Student: The target is a bacterial acyl carrier protein: MISDRELEKKILNVLEEEFELDPEDLKPEANLYEDLGLDSLDAVDMVVALEKAFGMKFTNQEALREVRTIADLFKLLKEIRDANIDAVSKNSSS

The starting nanobody, numbered sequentially along its chain, is: EVQLVESGGGLVQAGGSLRLSCVASGITFEDHMVAWYRQPPGNERDWVATILDTKINYADSVKGRFTVSRDNAKNTLYLQMNSLEPEDTATYYCWDSSKDIWGQGTLVTVSS

Backbone model:
């Protein structure tokens, strides 16, 4: 299970490396589009980069592309991680 | 239940110093992005600083004057504020990324 700390670090690393964003701009309320300058094509690239970084496919890519802030992105990715853990736990117990 | 409790605010003269604390329960600060924000009277909350793991970033307006630190054993975040200016007057909040939660705030008033 990836920890919250490692998950958050991976997200910020993807943003910094894929889009050459300055770490000082990656504050929790920073808007991916209005503040950080991403466009709709960047949103698609971001989803792909996150899938690669986490080694998983996201079934609700629309939700990821609709995320506005870094804090919201953290929150959504944690929910996705937790949903996978619940599915694995159910299968393990049978 | 998750709680964040800020303390250490008060009235201080310009040029003075204060140290704020934020104690967490129900979460572990070491595991999350944690931040200080401030809300000046009649204005929106402004970002002050962020800490994630060992990486700390500051707003330009506080660089060189404010220092963030964290005591993992006490699950406590600190904000050391030096060279305070009247523009630093605000209610200071800590924030944790785990459930997008805020503390209730601690008021800092800097008089000229």
């Amino acid at each position: 299970m990836i920890s919250d700390r490692e998950l958050e670090k991976k997200i910020l690393n993807v943003l910094e490396e894929e889009f050459e964003l300055d770490p000082e701009d990656l504050k929790p309320e920073a808007n991916l589009y209005e503040d950080l300058g991403l466009d709709s094509l960047d949103a698609v690239d971001m989803v792909v980069a996150l899938e690669k970084a986490f080694g998983m496919k996201f079934t609700n890519q629309e939700a990821l592309r609709e995320v506005r802030t870094i804090a919201d992105l953290f929150k959504l990715l944690k929910e996705i991680r937790d949903a996978n853990i619940d599915a694995v736990s159910k299968n393990s117990s049978s | 239940e998750v709680q964040l409790v800020e303390s250490g605010g008060g009235l201080v003269q310009a040029g003075g110093s204060l140290r704020l604390s934020c104690v967490a329960s129900g979460i572990t600060f070491e595991d999350h992005m944690v931040a200080w924000y401030r809300q000046p009277p009649g204005n929106e909350r402004d970002w002050v600083a962020t800490i994630l793991d060992t990486k700390i970033n500051y707003a330009d307006s506080v660089k060189g004057r404010f220092t963030v630190s964290r005591d993992n054993a006490k699950n406590t975040l600190y904000l050391q504020m030096n060279s305070l200016e009247p523009e630093d007057t605000a209610t200071y909040y800590c924030w944790d990324s785990s459930k997008d939660i805020w503390g209730q705030g601690t008021l800092v008033t800097v008089s000229s």

Tutor: All structures and binding outcomes here are computed predictions, not measurements.

Student: What does Ser97Glu do in the binder's CDR3?

Tutor: It comes out far behind the starting sequence in the prediction. Ser97 hydrogen bonds to Glu8 on a target helix. The variant cannot be placed reliably, so its contacts are unknown, but replacing a small hydroxyl group with a longer, negative side chain probably sacrifices that bond and repels Glu8.

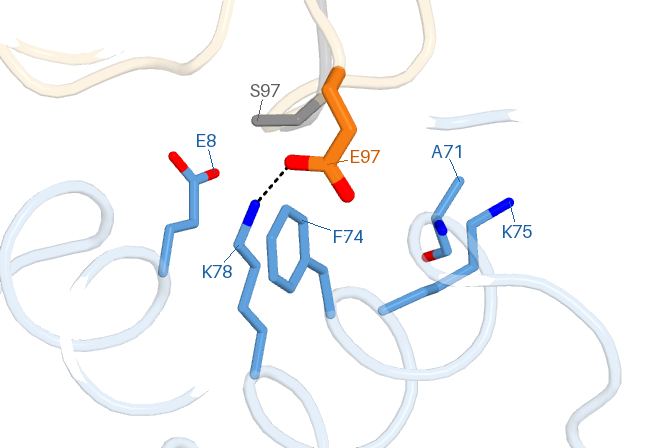
Ser97Glu is shown with the old side chain in gray, the new one in orange, and target Glu8, Ala71, Phe74, Lys75 and Lys78 in blue. The close-ups each come from a single predicted structure, whose polar contacts are dashed; the description keeps to bonds found in a majority of the models.

Student: How about Asn57Leu, in CDR2?

Tutor: The prediction puts it far behind the parent sequence. Asn57 rests against the target's Pro23 and Glu24, and no dependable arrangement emerges with leucine. The two side chains are similar in size, so a polar amide may suit the spot beside a charged glutamate better than a hydrocarbon does.

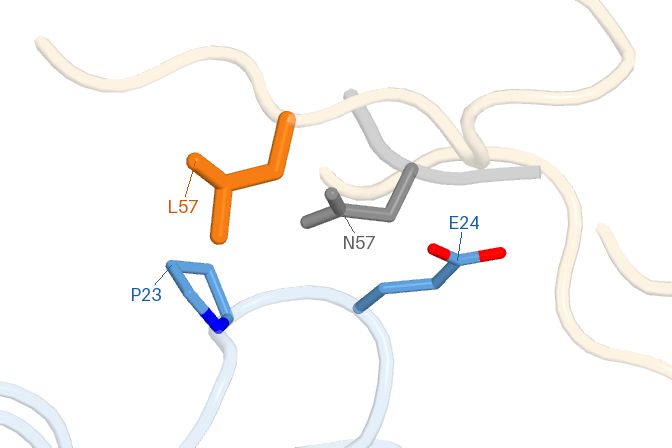
Asn57Leu is shown with target Pro23 and Glu24.

Student: What happens with Ser98Gln?

Tutor: That round comes out behind. Ser98, in CDR3, only grazes the target's Lys78. Glutamine stays polar and reaches farther, but its modelled position is uncertain, and so faint an original contact does little to explain the setback.

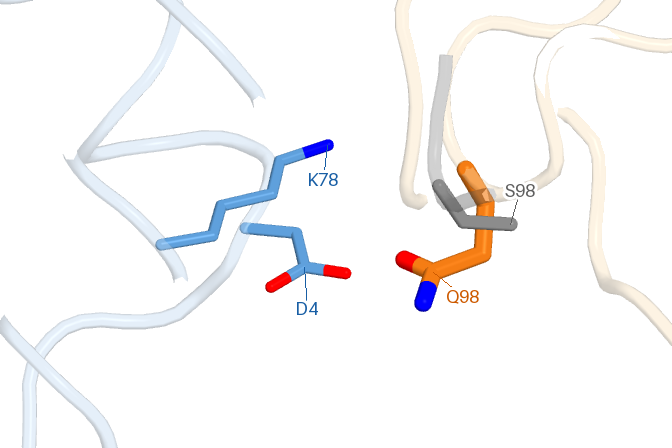
Ser98Gln appears alongside target Asp4 and Lys78.

Student: And Ser98Thr, at the same position?

Tutor: It also falls behind in the prediction. Threonine keeps the hydroxyl and adds a methyl branch, which could affect how the loop sits near the target's Lys78. Without a trustworthy structure for the variant, that remains a guess.

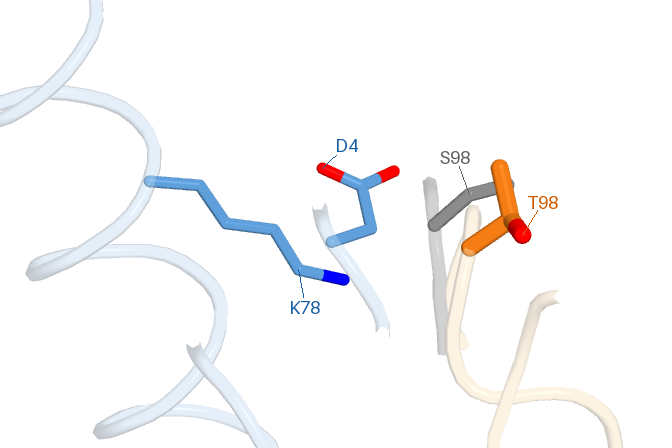
Ser98Thr is drawn with target Asp4 and Lys78.

Student: What about changing two CDR2 residues with Lys55Leu/Asn57Tyr?

Tutor: Together they come out far behind. In the parent sequence, Lys55 lies against the target's Pro23, and Asn57 meets both Pro23 and Glu24. The edits remove a charge and add an aromatic ring, leaving the modelled complex uncertain. This fits a preference for asparagine at 57, although the effects of the two edits cannot be separated.

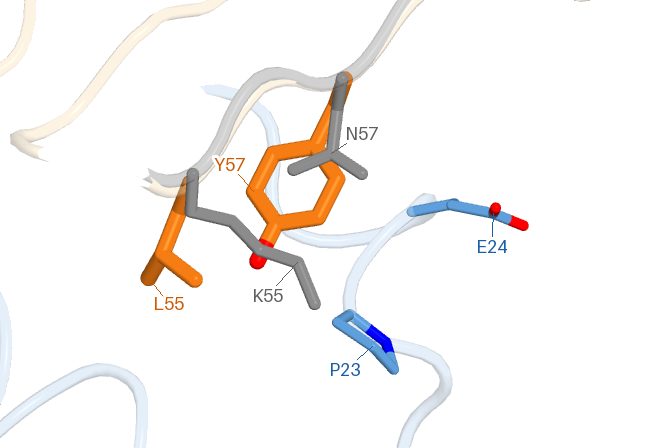
Lys55Leu/Asn57Tyr is shown with target Pro23 and Glu24.

Student: How does Ser97Ala fare?

Tutor: Far behind, according to the prediction, and with no reliable placement. Alanine removes the hydroxyl that can bond to the target's Glu8 without adding bulk or charge. Taken with the glutamate result, this suggests that serine's hydrogen bond itself matters.

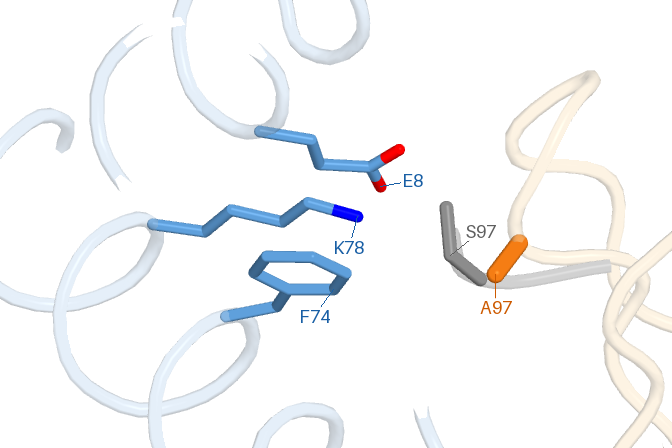
Ser97Ala appears with target Glu8, Phe74 and Lys78.

Student: What if that edit is paired, as Leu52Pro/Ser97Ala?

Tutor: The pair lands far behind the parent sequence too. Leu52, in CDR2, sits against the target's Glu8 and Lys9. Proline would shorten that reach and constrain the backbone, but the new contacts are unresolved. Since Ser97Ala is already very costly alone, we learn little about the proline.

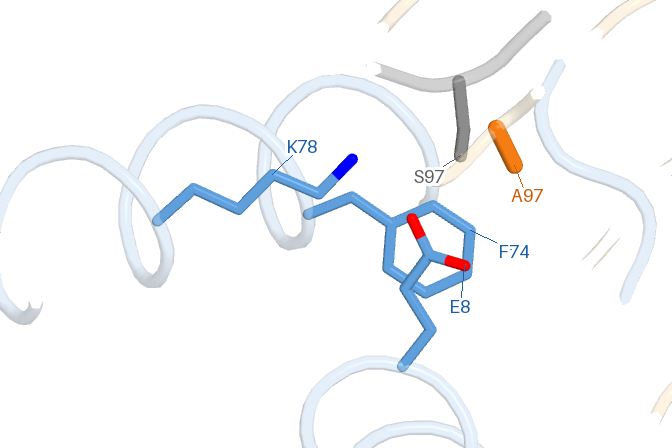
The Ser97Ala edit of this pair is drawn with target Glu8, Phe74 and Lys78.

Student: What does Asp31Trp do in CDR1?

Tutor: It comes out far behind in the prediction. Asp31 forms a backbone-to-backbone hydrogen bond with the target's Arg5. Tryptophan has the same backbone groups, but the variant settles into no convincing arrangement. Its large ring may disturb the loop, or the negative charge may be useful near the arginine.

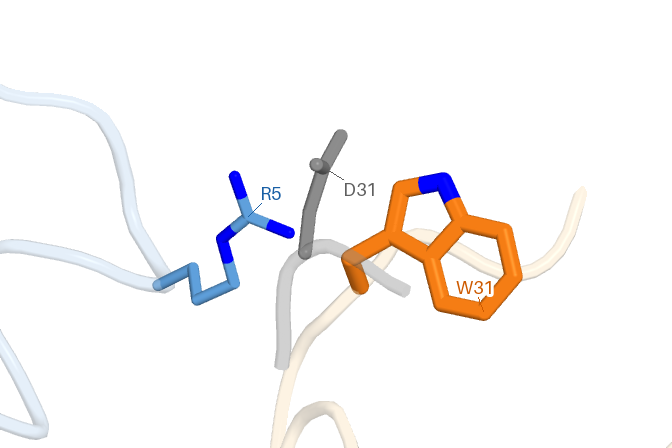
Asp31Trp is shown with target Arg5.

Student: And His32Leu/Leu52Tyr?

Tutor: This round also ends far behind. The binder's His32 lies against the target's Asp4 and hydrogen bonds to it, while Leu52 contacts the target's Glu8 and Lys9. A leucine side chain at 32 cannot hydrogen bond, and tyrosine at 52 might crowd the helix. Either could matter, as the edits come together and the resulting geometry is uncertain.

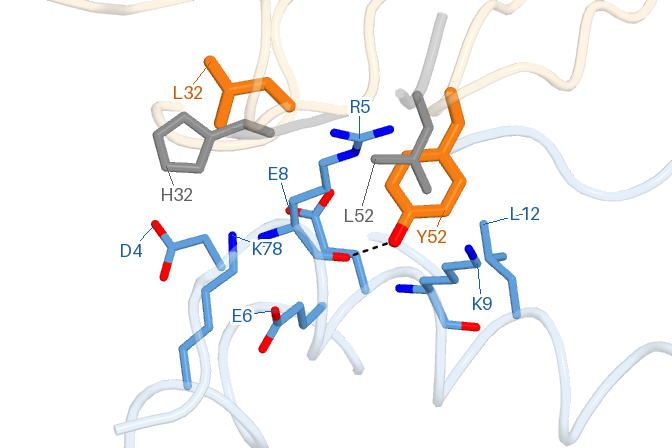
His32Leu/Leu52Tyr appears with target residues including Asp4, Arg5, Glu8 and Lys9.

Student: What comes of Glu30Asp?

Tutor: It comes out ahead in the prediction and becomes the parent sequence. Glu30, in CDR1, forms a salt bridge with the target's Arg5. Aspartate keeps the charge but is one carbon shorter, and it makes no consistent target contact here.

Other binder contacts shift. Asp31 now rests against Arg5 instead of bonding to its backbone, Ser98 gains a hydrogen bond to the target's Asp4 while His32 loses its own, and Asp53 stops packing against the target's Lys9 but keeps their salt bridge. The benefit may lie in this resettling, though no single contact explains it.

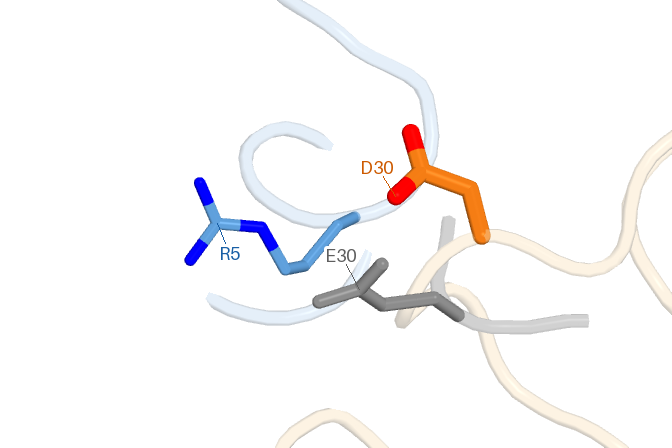
Glu30Asp is drawn with target Arg5.

Student: With Asp30 in place, how does Asp53Asn/Ser97Thr do?

Tutor: The prediction leaves it far behind. Asp53, in CDR2, touches the target's Arg5 and forms a salt bridge with Lys9. The binder's Ser97 bonds to the target's Glu8 and has a backbone hydrogen bond with Lys78. Asparagine removes the charge needed for the bridge, and threonine's methyl might crowd the serine site. The variant has no dependable structure, and neither edit can be blamed alone.

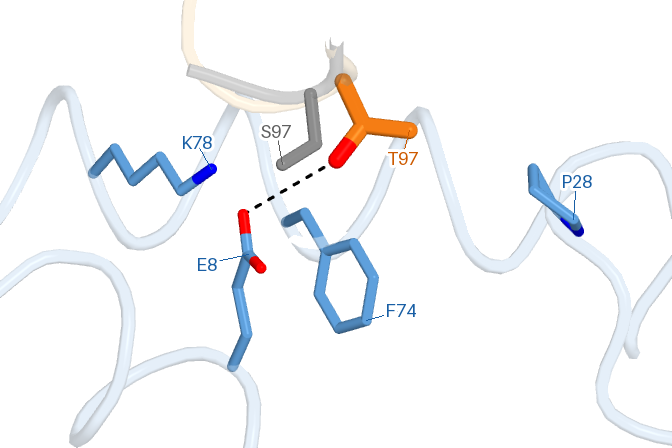
The Ser97Thr edit is shown with target Glu8, Pro28, Phe74 and Lys78.

Student: What about Asp100Asn, in CDR3?

Tutor: That comes out behind the parent sequence. Asp100 forms a salt bridge with the target's Lys75, whereas the neutral asparagine holds no lasting contact. Losing the charge pair with nothing gained in return plausibly accounts for the result.

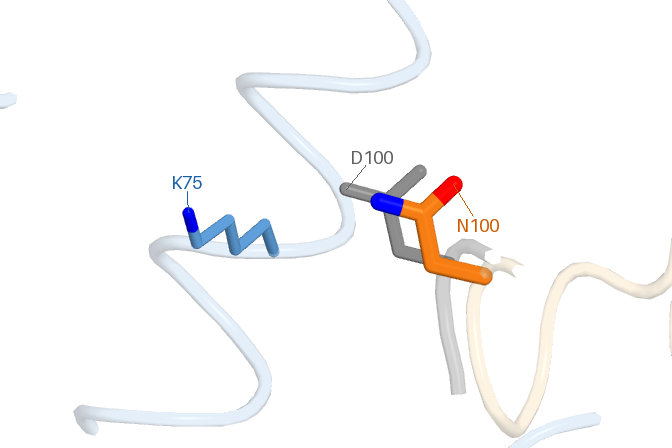
Asp100Asn appears with target Lys75.

Student: How does Asn57Lys turn out?

Tutor: Far behind in the prediction. In this parent sequence, Asn57 only brushes the target's Pro23 and Glu24. Lysine could in principle pair with Glu24, but no credible arrangement appears. With leucine also unfavorable, the position seems to prefer a compact, neutral, polar side chain, even though its light contacts hardly explain so large an effect.

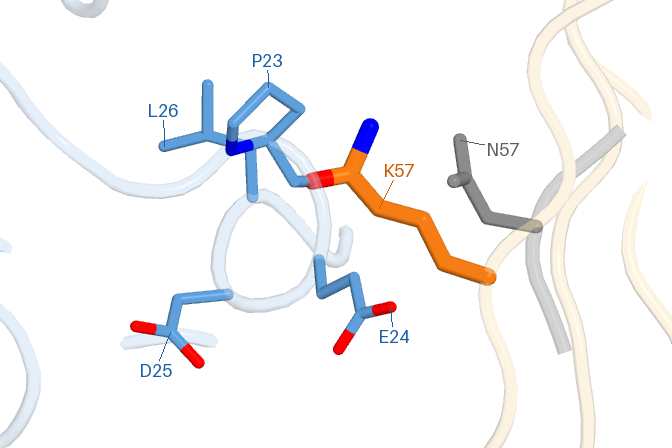
Asn57Lys is drawn with target Pro23, Glu24, Asp25 and Leu26.

Student: And Lys55Thr, in the same loop?

Tutor: It comes out ahead, and joins Asp30 in the parent sequence. By this stage Lys55 has no stable contact with the target, and threonine makes none either. A shorter, uncharged, branched side chain might favor a useful CDR2 shape, but the contacts do not explain the gain.

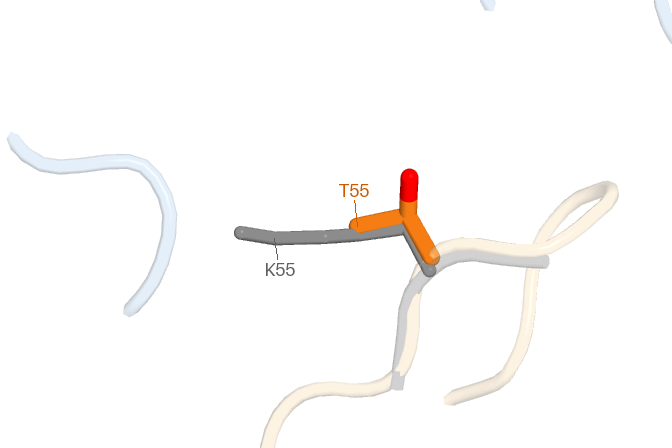
Lys55Thr is shown with no target residue close enough to draw.

Student: What does Ser98Tyr/Asp100Pro do to CDR3?

Tutor: The pair moves ahead in the prediction, and both edits are carried forward. Ser98's hydrogen bond to the target's Asp4 gives way to light tyrosine contacts with Asp4 and Lys78. Asp100's packing and salt bridge with the target's Lys75 disappear, and proline has no regular partner.

The gains appear in CDR1. Asp30 forms a salt bridge and a backbone hydrogen bond with the target's Arg5, and Asp31 recovers its backbone bond there, while Asp31 and Leu52 stop packing against that arginine. The ring and the stiffer proline may reseat the binder enough to offset the local losses, but neither edit can take the credit alone.

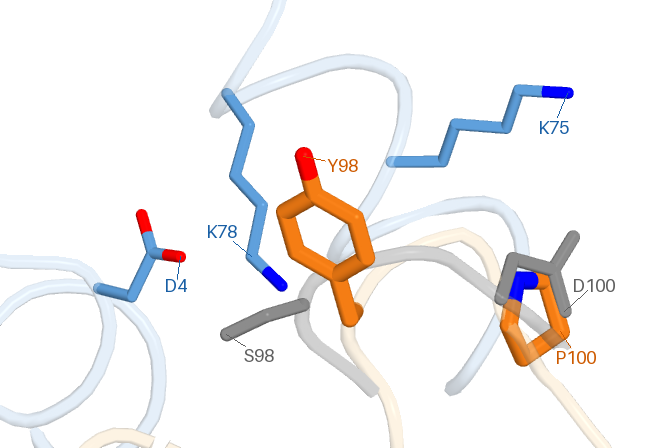
Ser98Tyr/Asp100Pro appears with target Asp4, Lys75 and Lys78.

Student: What happens with Tyr58Arg?

Tutor: It comes out about level in the prediction, so the parent sequence keeps tyrosine. Tyr58, in CDR2, just skims the target's Glu24. Arginine makes no persistent contact despite its complementary charge, which suggests that this position adds little to the interface.

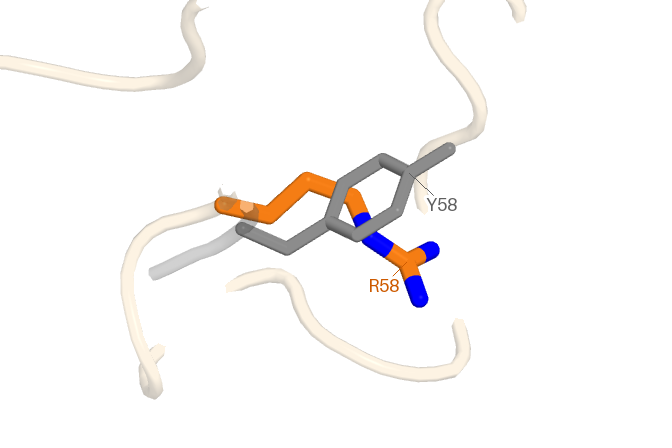
Tyr58Arg is shown with no target residue near enough to include.

Student: Which design is best overall?

Tutor: The one carrying Glu30Asp/Lys55Thr/Ser98Tyr/Asp100Pro, which comes out far ahead of the start in the prediction and has a confidently modelled interface. Its sequence is: EVQLVESGGGLVQAGGSLRLSCVASGITFDDHMVAWYRQPPGNERDWVATILDTTINYADSVKGRFTVSRDNAKNTLYLQMNSLEPEDTATYYCWDSYKPIWGQGTLVTVSS

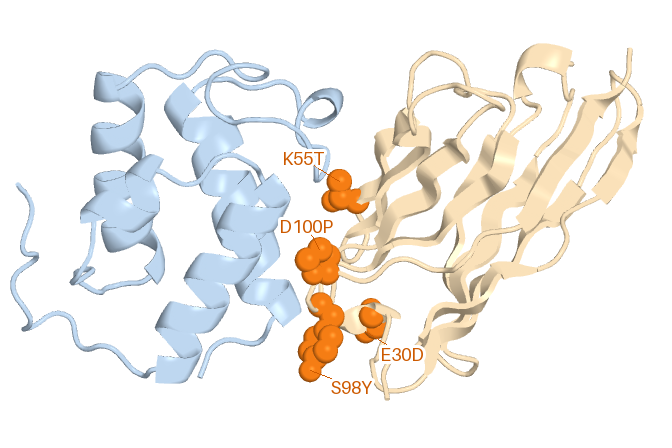
The whole final complex shows the target in pale blue, the binder in pale orange, and the side chains changed by Glu30Asp/Lys55Thr/Ser98Tyr/Asp100Pro as orange spheres.

Student: So what does this target want from a binder?

Tutor: The predictions favor a close polar fit along the target helix carrying Asp4, Arg5, Glu8 and Lys9. The binder's acidic Asp30 and Asp53 pair with Arg5 and Lys9 respectively, Asp31 bonds to Arg5 through the backbone, His32 bonds to Asp4, and the small hydroxyl of Ser97 meets Glu8. Leu52 supplies aliphatic packing against Glu8 and Lys9.

Beside this, hydrophobic and aromatic binder residues cover a target loop: Met33, Tyr37 and Trp95 gather around its Pro28, and Trp47 lies against its Lys27. The binder's Lys63 pairs with the target's Glu24. No round edits these positions, so their importance is inferred from the modelled structure alone.

The predictions favor keeping serine at binder position 97 and asparagine at 57, and disfavor tryptophan at 31. Even modest swaps, such as threonine at 98 or asparagine at 100, fall behind, and an opposite charge near the target's Glu24 brings no gain at 57 or 58. What they reward is preserving the central contacts while adjusting the edges, with aspartate at 30, threonine at 55, and tyrosine at 98 together with proline at 100.